# Side-chain replacements in a minibinder against a molybdopterin synthase sulfur carrier subunit

The target was the sulfur carrier subunit of molybdopterin synthase from Pirellulaceae, a small protein of molybdenum cofactor biosynthesis.

Target sequence: MTSTAPLRILLFAGVRDAAGCDVANVAVDHPVTAAKVIESVAAQIPAAAPLIGVSRLAVDGRYVGPDHVIRHADVELALIPPVSGG

Starting 66-residue minibinder: DEKEELKKIFYRLFEEKLKKEGSPATVYSINLDENEGKLYVLIVLREDGEEEFMILSVEEAFEMAQ

The site on the target comprised nonpolar strand and loop residues, including L10, F12, A58, I80 and V83, together with the charged R8, R16, D22, R62 and E76. All structures and outcomes described here were computed, and none was measured. Each trial was compared with the parent sequence, the best design up to that point. Replacement positions refer to the binder.

## Trial 1: D to N at position 33

Replacing D with N at position 33 was predicted to be deleterious. In the first strand, D33 had packed against target F12, hydrogen-bonded to the backbone of A13 and formed a salt bridge with R16. The variant could not be placed reliably on the target. Because asparagine is similar in size but neutral, the charge probably mattered.

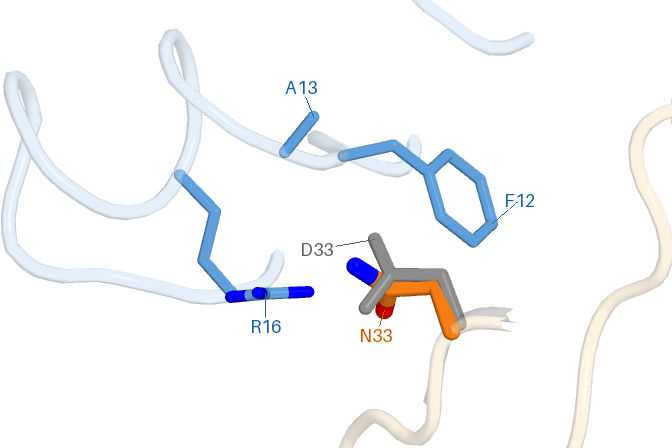
D to N at position 33, overlaid on the parent's pose near target F12, A13 and R16, with the old side chain gray, the new one orange and target residues blue. The close-ups each come from a single predicted structure, whose polar contacts are dashed; the text counts only contacts that most of the models share.

## Trial 2: E to I at position 34

The change from E to I at position 34 was predicted to be neutral. This first-strand residue hydrogen-bonded to target R16 through its backbone, and isoleucine preserved the bond.

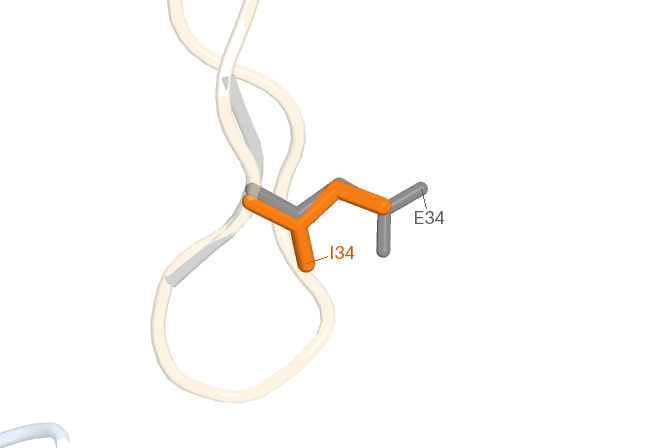
E to I at position 34, with no target residue close enough to draw.

## Trial 3: E to D at position 52 and M to I at position 54

With E to D at position 52 and M to I at position 54, both in the third strand, the design scored level with the parent sequence. The shorter D52 lost the salt bridge to target R62 and only grazed Y63, while I54 lay against R62 as methionine had. The bridge therefore appeared dispensable.

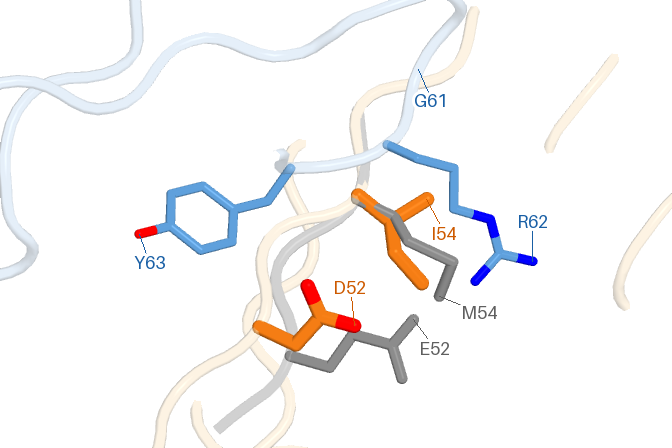
E to D at position 52 and M to I at position 54, with target G61, R62 and Y63.

## Trial 4: E to H at position 34 and I to M at position 55

Combining E to H at position 34 with I to M at position 55 left predicted binding about unchanged. H34 kept the backbone bond to target R16. The third-strand I55 had contacted target F12, G61 and I80, with a backbone-to-backbone hydrogen bond to G61, whereas M55 contacted F12 and E76.

Binder E52 also lost its bridge to target R62. New contacts may have compensated: binder L42 met target F12, binder F53 met A58, and binder E51 formed a salt bridge with R56.

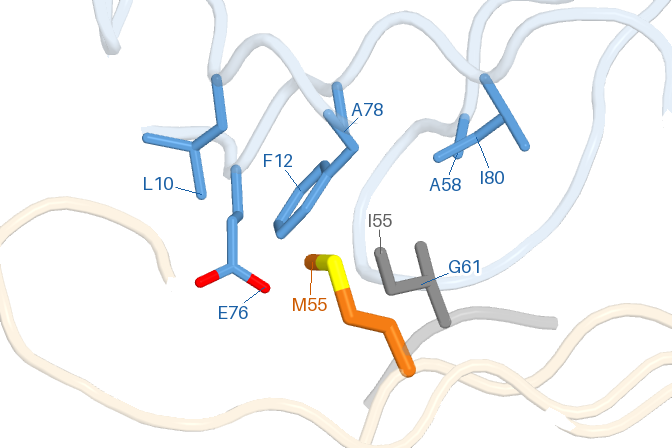
I to M at position 55, with target residues including F12, G61, E76 and I80.

## Trial 5: Y to F at position 28 and D to L at position 33

Y to F at position 28 with D to L at position 33 gave a poorer predicted binder. Phenylalanine lacked the hydroxyl available to Y28 for its hydrogen bond to the target G86 backbone, and leucine could not reproduce the polar bonds to target A13 and R16. No dependable binding arrangement emerged. Trial 1 made position 33 the likelier cause.

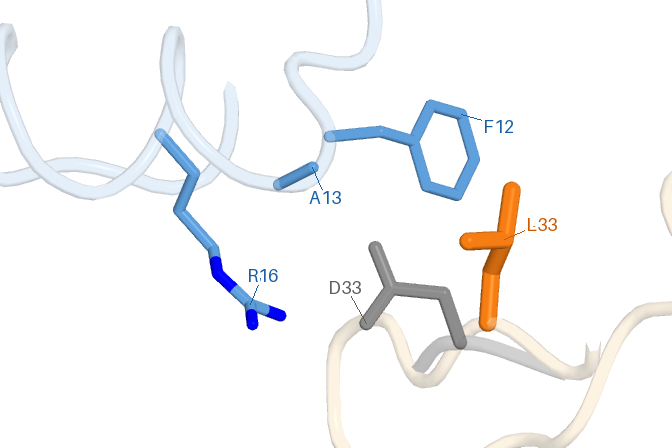
D to L at position 33, with target F12, A13 and R16.

## Trial 6: Y to N at position 28 and E to L at position 36

The pair Y to N at position 28 and E to L at position 36 was predicted to be neutral. N28 made no persistent target contact. In the loop after the first strand, L36 still rested on target D22 and V23, but lacked glutamate's salt bridge to R8 and backbone bond to D22. None of the lost bonds seemed essential.

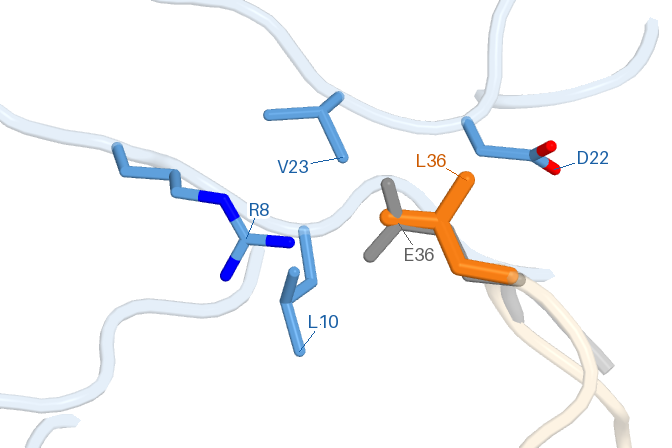
E to L at position 36, with target R8, L10, D22 and V23.

## Trial 7: Y to D at position 40 and I to R at position 55

Introducing Y to D at position 40 and I to R at position 55 was predicted to destabilize the complex. The second-strand Y40 had covered target L10 and F12, and I55 had also contacted F12. The variant's position on the target was uncertain. Both replacements brought charge to a nonpolar surface, where shedding water is costly, and either could have been responsible.

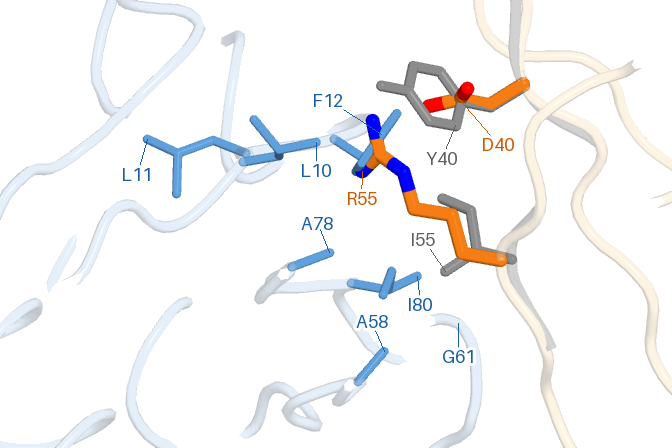
Y to D at position 40 and I to R at position 55, overlaid on the parent's pose near target L10, F12, G61 and I80.

## Trial 8: D to E at position 33 and E to Q at position 36

A variant carrying D to E at position 33 and E to Q at position 36 scored about the same as the parent sequence. E33 retained the contacts with target F12, A13 and R16 and added packing against R16, so a longer acid evidently fitted. Q36 merely brushed target R8, L10, D22 and V23.

Elsewhere, binder Y40 gained a hydrogen bond to target E76 and binder F53 reached I80. Binder E52 lost its bridge to target R62, and binder I55 its packing against G61.

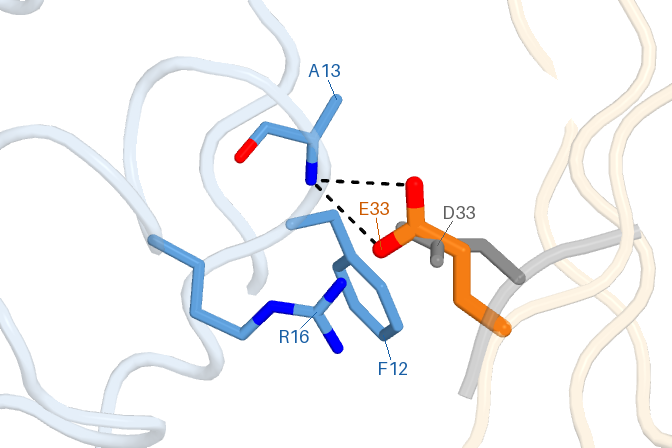
D to E at position 33, with target F12, A13 and R16.

## Trial 9: Y to H at position 11 and I to L at position 55

Together, Y to H at position 11 and I to L at position 55 were predicted to be beneficial. Position 11, in the first helix, had no lasting target contact with either residue. L55 kept the packing against target F12 and G61 and the backbone bond to G61, while binder F53 took over the contact with I80. Leucine branches farther from the backbone and may have fitted better, although its effect was not isolated. Both replacements entered the parent sequence.

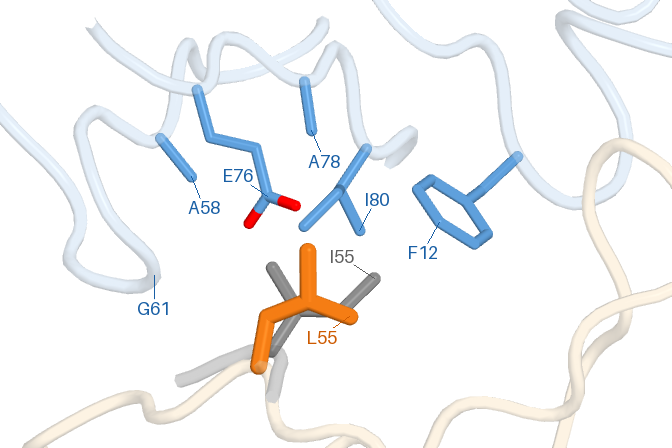
I to L at position 55, with target residues including F12, G61 and I80.

## Trial 10: E to D at position 34 and L to I at position 55

E to D at position 34, combined with L to I at position 55, scored below the new parent sequence. D34 maintained the backbone bond to target R16. The restored isoleucine contacted target F12 and I80 but lost both its packing and its hydrogen bond with G61. This was consistent with a preference for leucine, though D34 may have contributed.

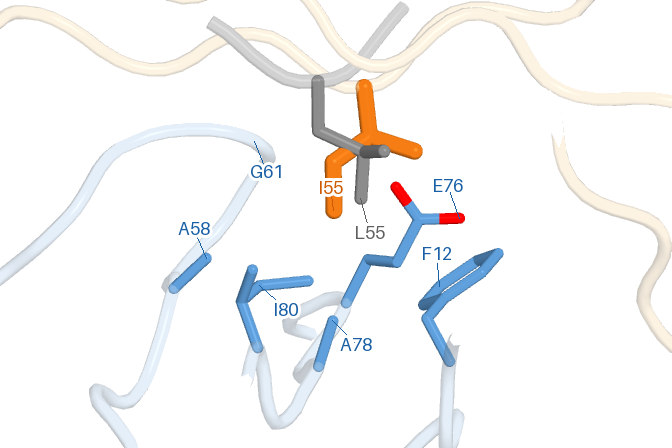
L to I at position 55, with target residues including F12, G61 and I80.

## Trial 11: D to A at position 33 and M to A at position 54

The double replacement of D to A at position 33 and M to A at position 54 was predicted to be strongly deleterious. The binder could not be positioned with any certainty. M54 had only skimmed target G61 in this parent, so removing the carboxylate that engaged target A13 and R16 was the more plausible cause.

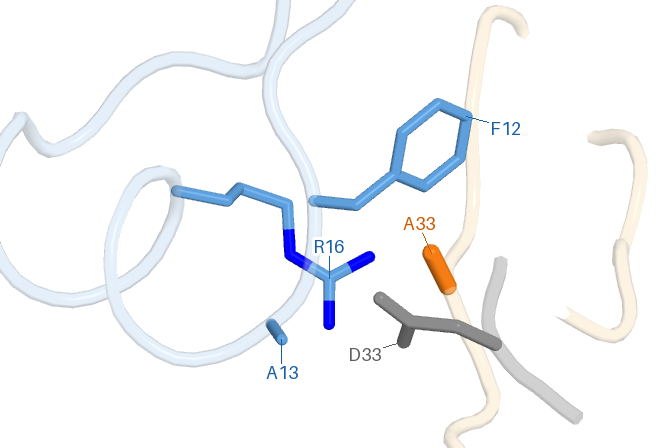
D to A at position 33, with target F12, A13 and R16.

## Trial 12: E to D at position 36

Shortening E to D at position 36 was predicted to destabilize the complex. Glutamate had bridged to target R8 and lain against D22 and V23, whereas the variant had no well-defined placement. Losing the bridge was an insufficient explanation, since variants with leucine or glutamine had managed without it. The shorter acid may have held its charge too near target D22.

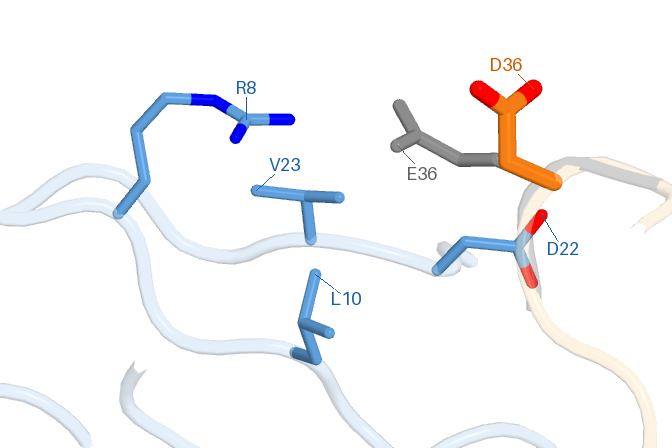
E to D at position 36, with target R8, L10, D22 and V23.

## Trial 13: E to Y at position 34

Exchanging E for Y at position 34 had no appreciable effect on predicted binding. The bond to target R16 survived even this bulky ring, as expected for a contact made by the backbone.

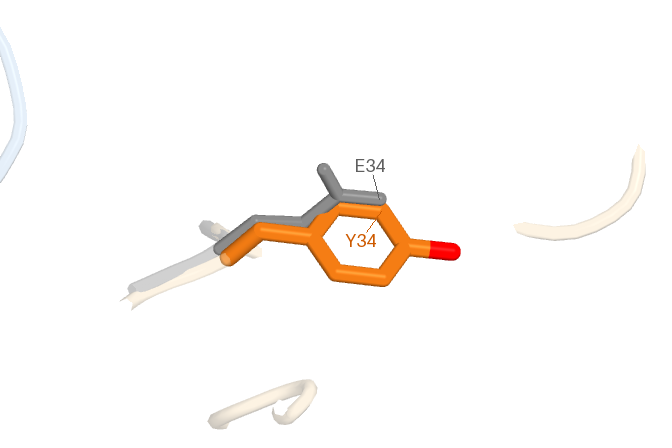
E to Y at position 34, with no target residue near enough to show.

## Trial 14: L to Y at position 55

L to Y at position 55 produced a poorer predicted binder, with no trustworthy placement on the target. The rigid ring and its hydroxyl may have fitted badly beside target F12 and G61, where leucine had sat.

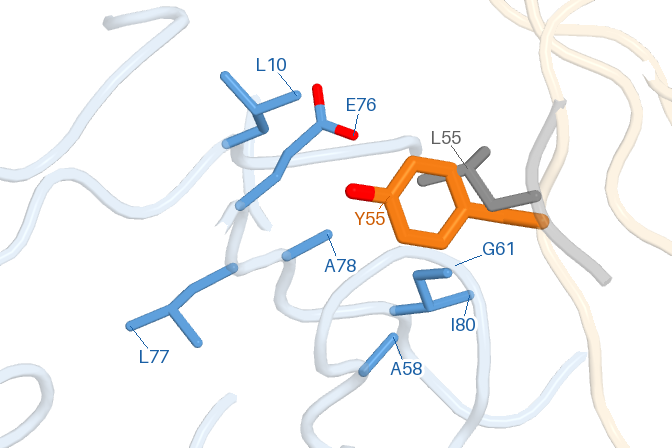
L to Y at position 55, with target residues including A58, G61, E76 and I80.

## Trial 15: M to H at position 54

Predicted binding was essentially unaltered by M to H at position 54. Methionine had lightly touched target G61, and histidine made similarly faint contact with G61 and R62, suggesting a peripheral role.

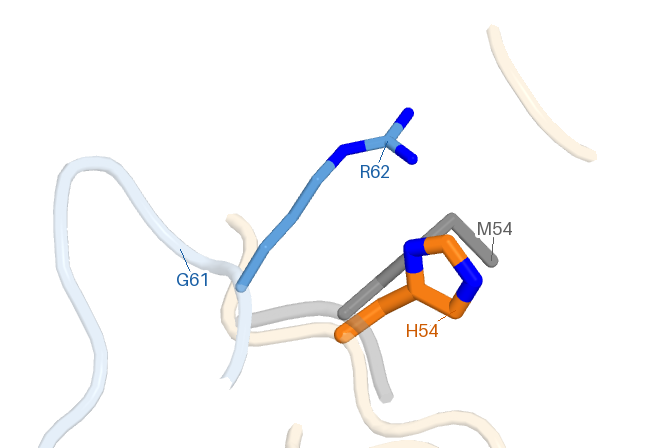
M to H at position 54, with target G61 and R62.

## Trial 16: L to T at position 55

The replacement of L by T at position 55 was predicted to be deleterious, and the binding arrangement was again unresolved. Smaller and more polar than leucine, threonine probably covered target F12 less well.

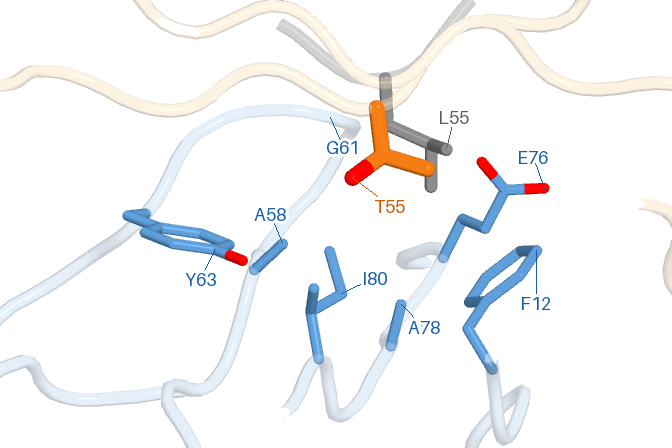
L to T at position 55, with target residues including F12, G61 and I80.

## Trial 17: V to F at position 44

V to F at position 44 was predicted to stabilize the complex greatly. The second-strand valine had made no sustained target contact, but phenylalanine reached target I80 and V83. Binder Y28 also gained contact with target V83, and binder F53 with A58. The ring probably filled a gap and buried more nonpolar surface. F44 was carried forward.

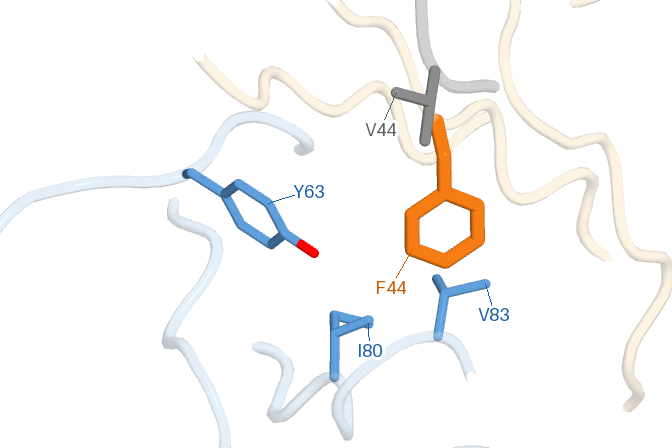
V to F at position 44, with target Y63, I80 and V83.

## Trial 18: D to S at position 1 and D to Y at position 48

With D to S at position 1 and D to Y at position 48, the design scored above the parent sequence. Neither loop position had a persistent target contact before or after, so the contacts did not explain the gain. Both replacements were retained.

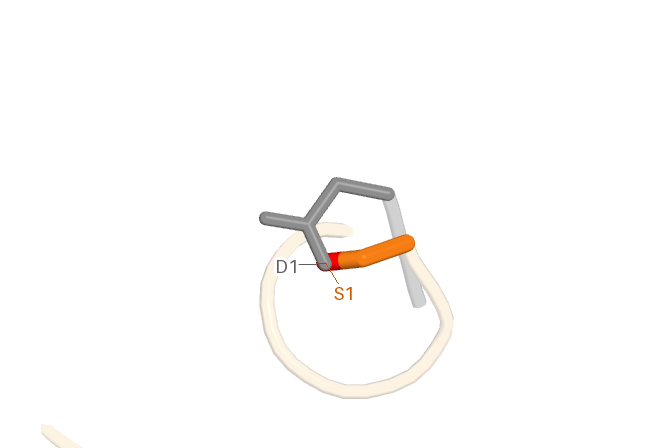
D to S at position 1, with no target residue within drawing range.

## Trial 19: N to V at position 35 and L to I at position 42

Pairing N to V at position 35 with L to I at position 42 gave a poorer predicted binder. In the first strand, V35 still contacted target L10, F12 and D22 but lacked asparagine's hydrogen bonds to the L11 and D22 backbones. The second-strand residue 42 shifted from target F12 to I80, which binder L55 now also touched. The missing bonds or the altered packing could have accounted for the decline.

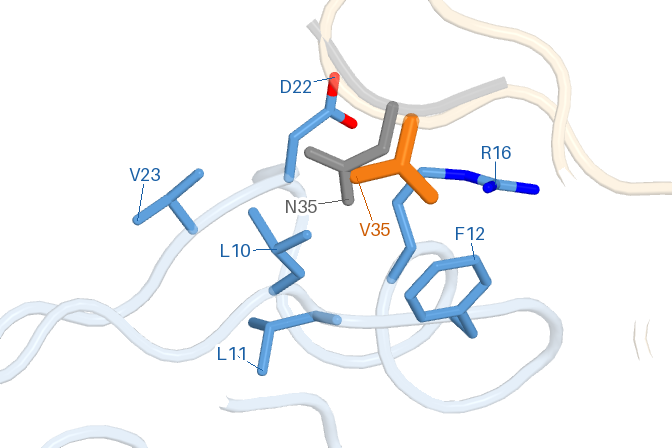
N to V at position 35, with target residues including L10, L11, F12 and D22.

## The final design and the preferences of the site

The best design came from trial 18. It carried D to S at position 1, Y to H at position 11, V to F at position 44, D to Y at position 48 and I to L at position 55. It scored far above the starting design, with a confidently predicted interface.

Final sequence: SEKEELKKIFHRLFEEKLKKEGSPATVYSINLDENEGKLYVLIFLREYGEEEFMLLSVEEAFEMAQ

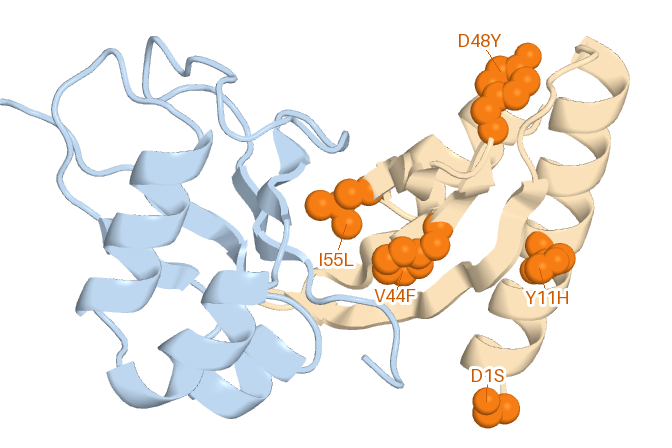
The final complex, with the target pale blue, the binder pale orange and side chains that differ from the start as orange spheres.

The predictions favored a hydrophobic binder sheet supported by a few polar bonds. Binder Y40, L42 and L55 covered target F12, while binder Y28, F44 and F53 together covered target A58, Y63, I80 and V83. Phenylalanine at position 44 gave the clearest single gain. Position 55 suited a medium-sized nonpolar side chain, preferably leucine with its backbone bond to target G61.

Among polar contacts, the predictions favored an acid at binder position 33, facing target A13 and R16. Less certainly, they favored asparagine at position 35 for its bonds to the target backbone. Positions 34 and 54 tolerated varied side chains, and the salt bridges from positions 36 and 52 appeared optional.

The predictions argued against an uncharged residue at position 33, aspartate at position 36, tyrosine or threonine at position 55, and the combined introduction of charge at positions 40 and 55 beside target F12.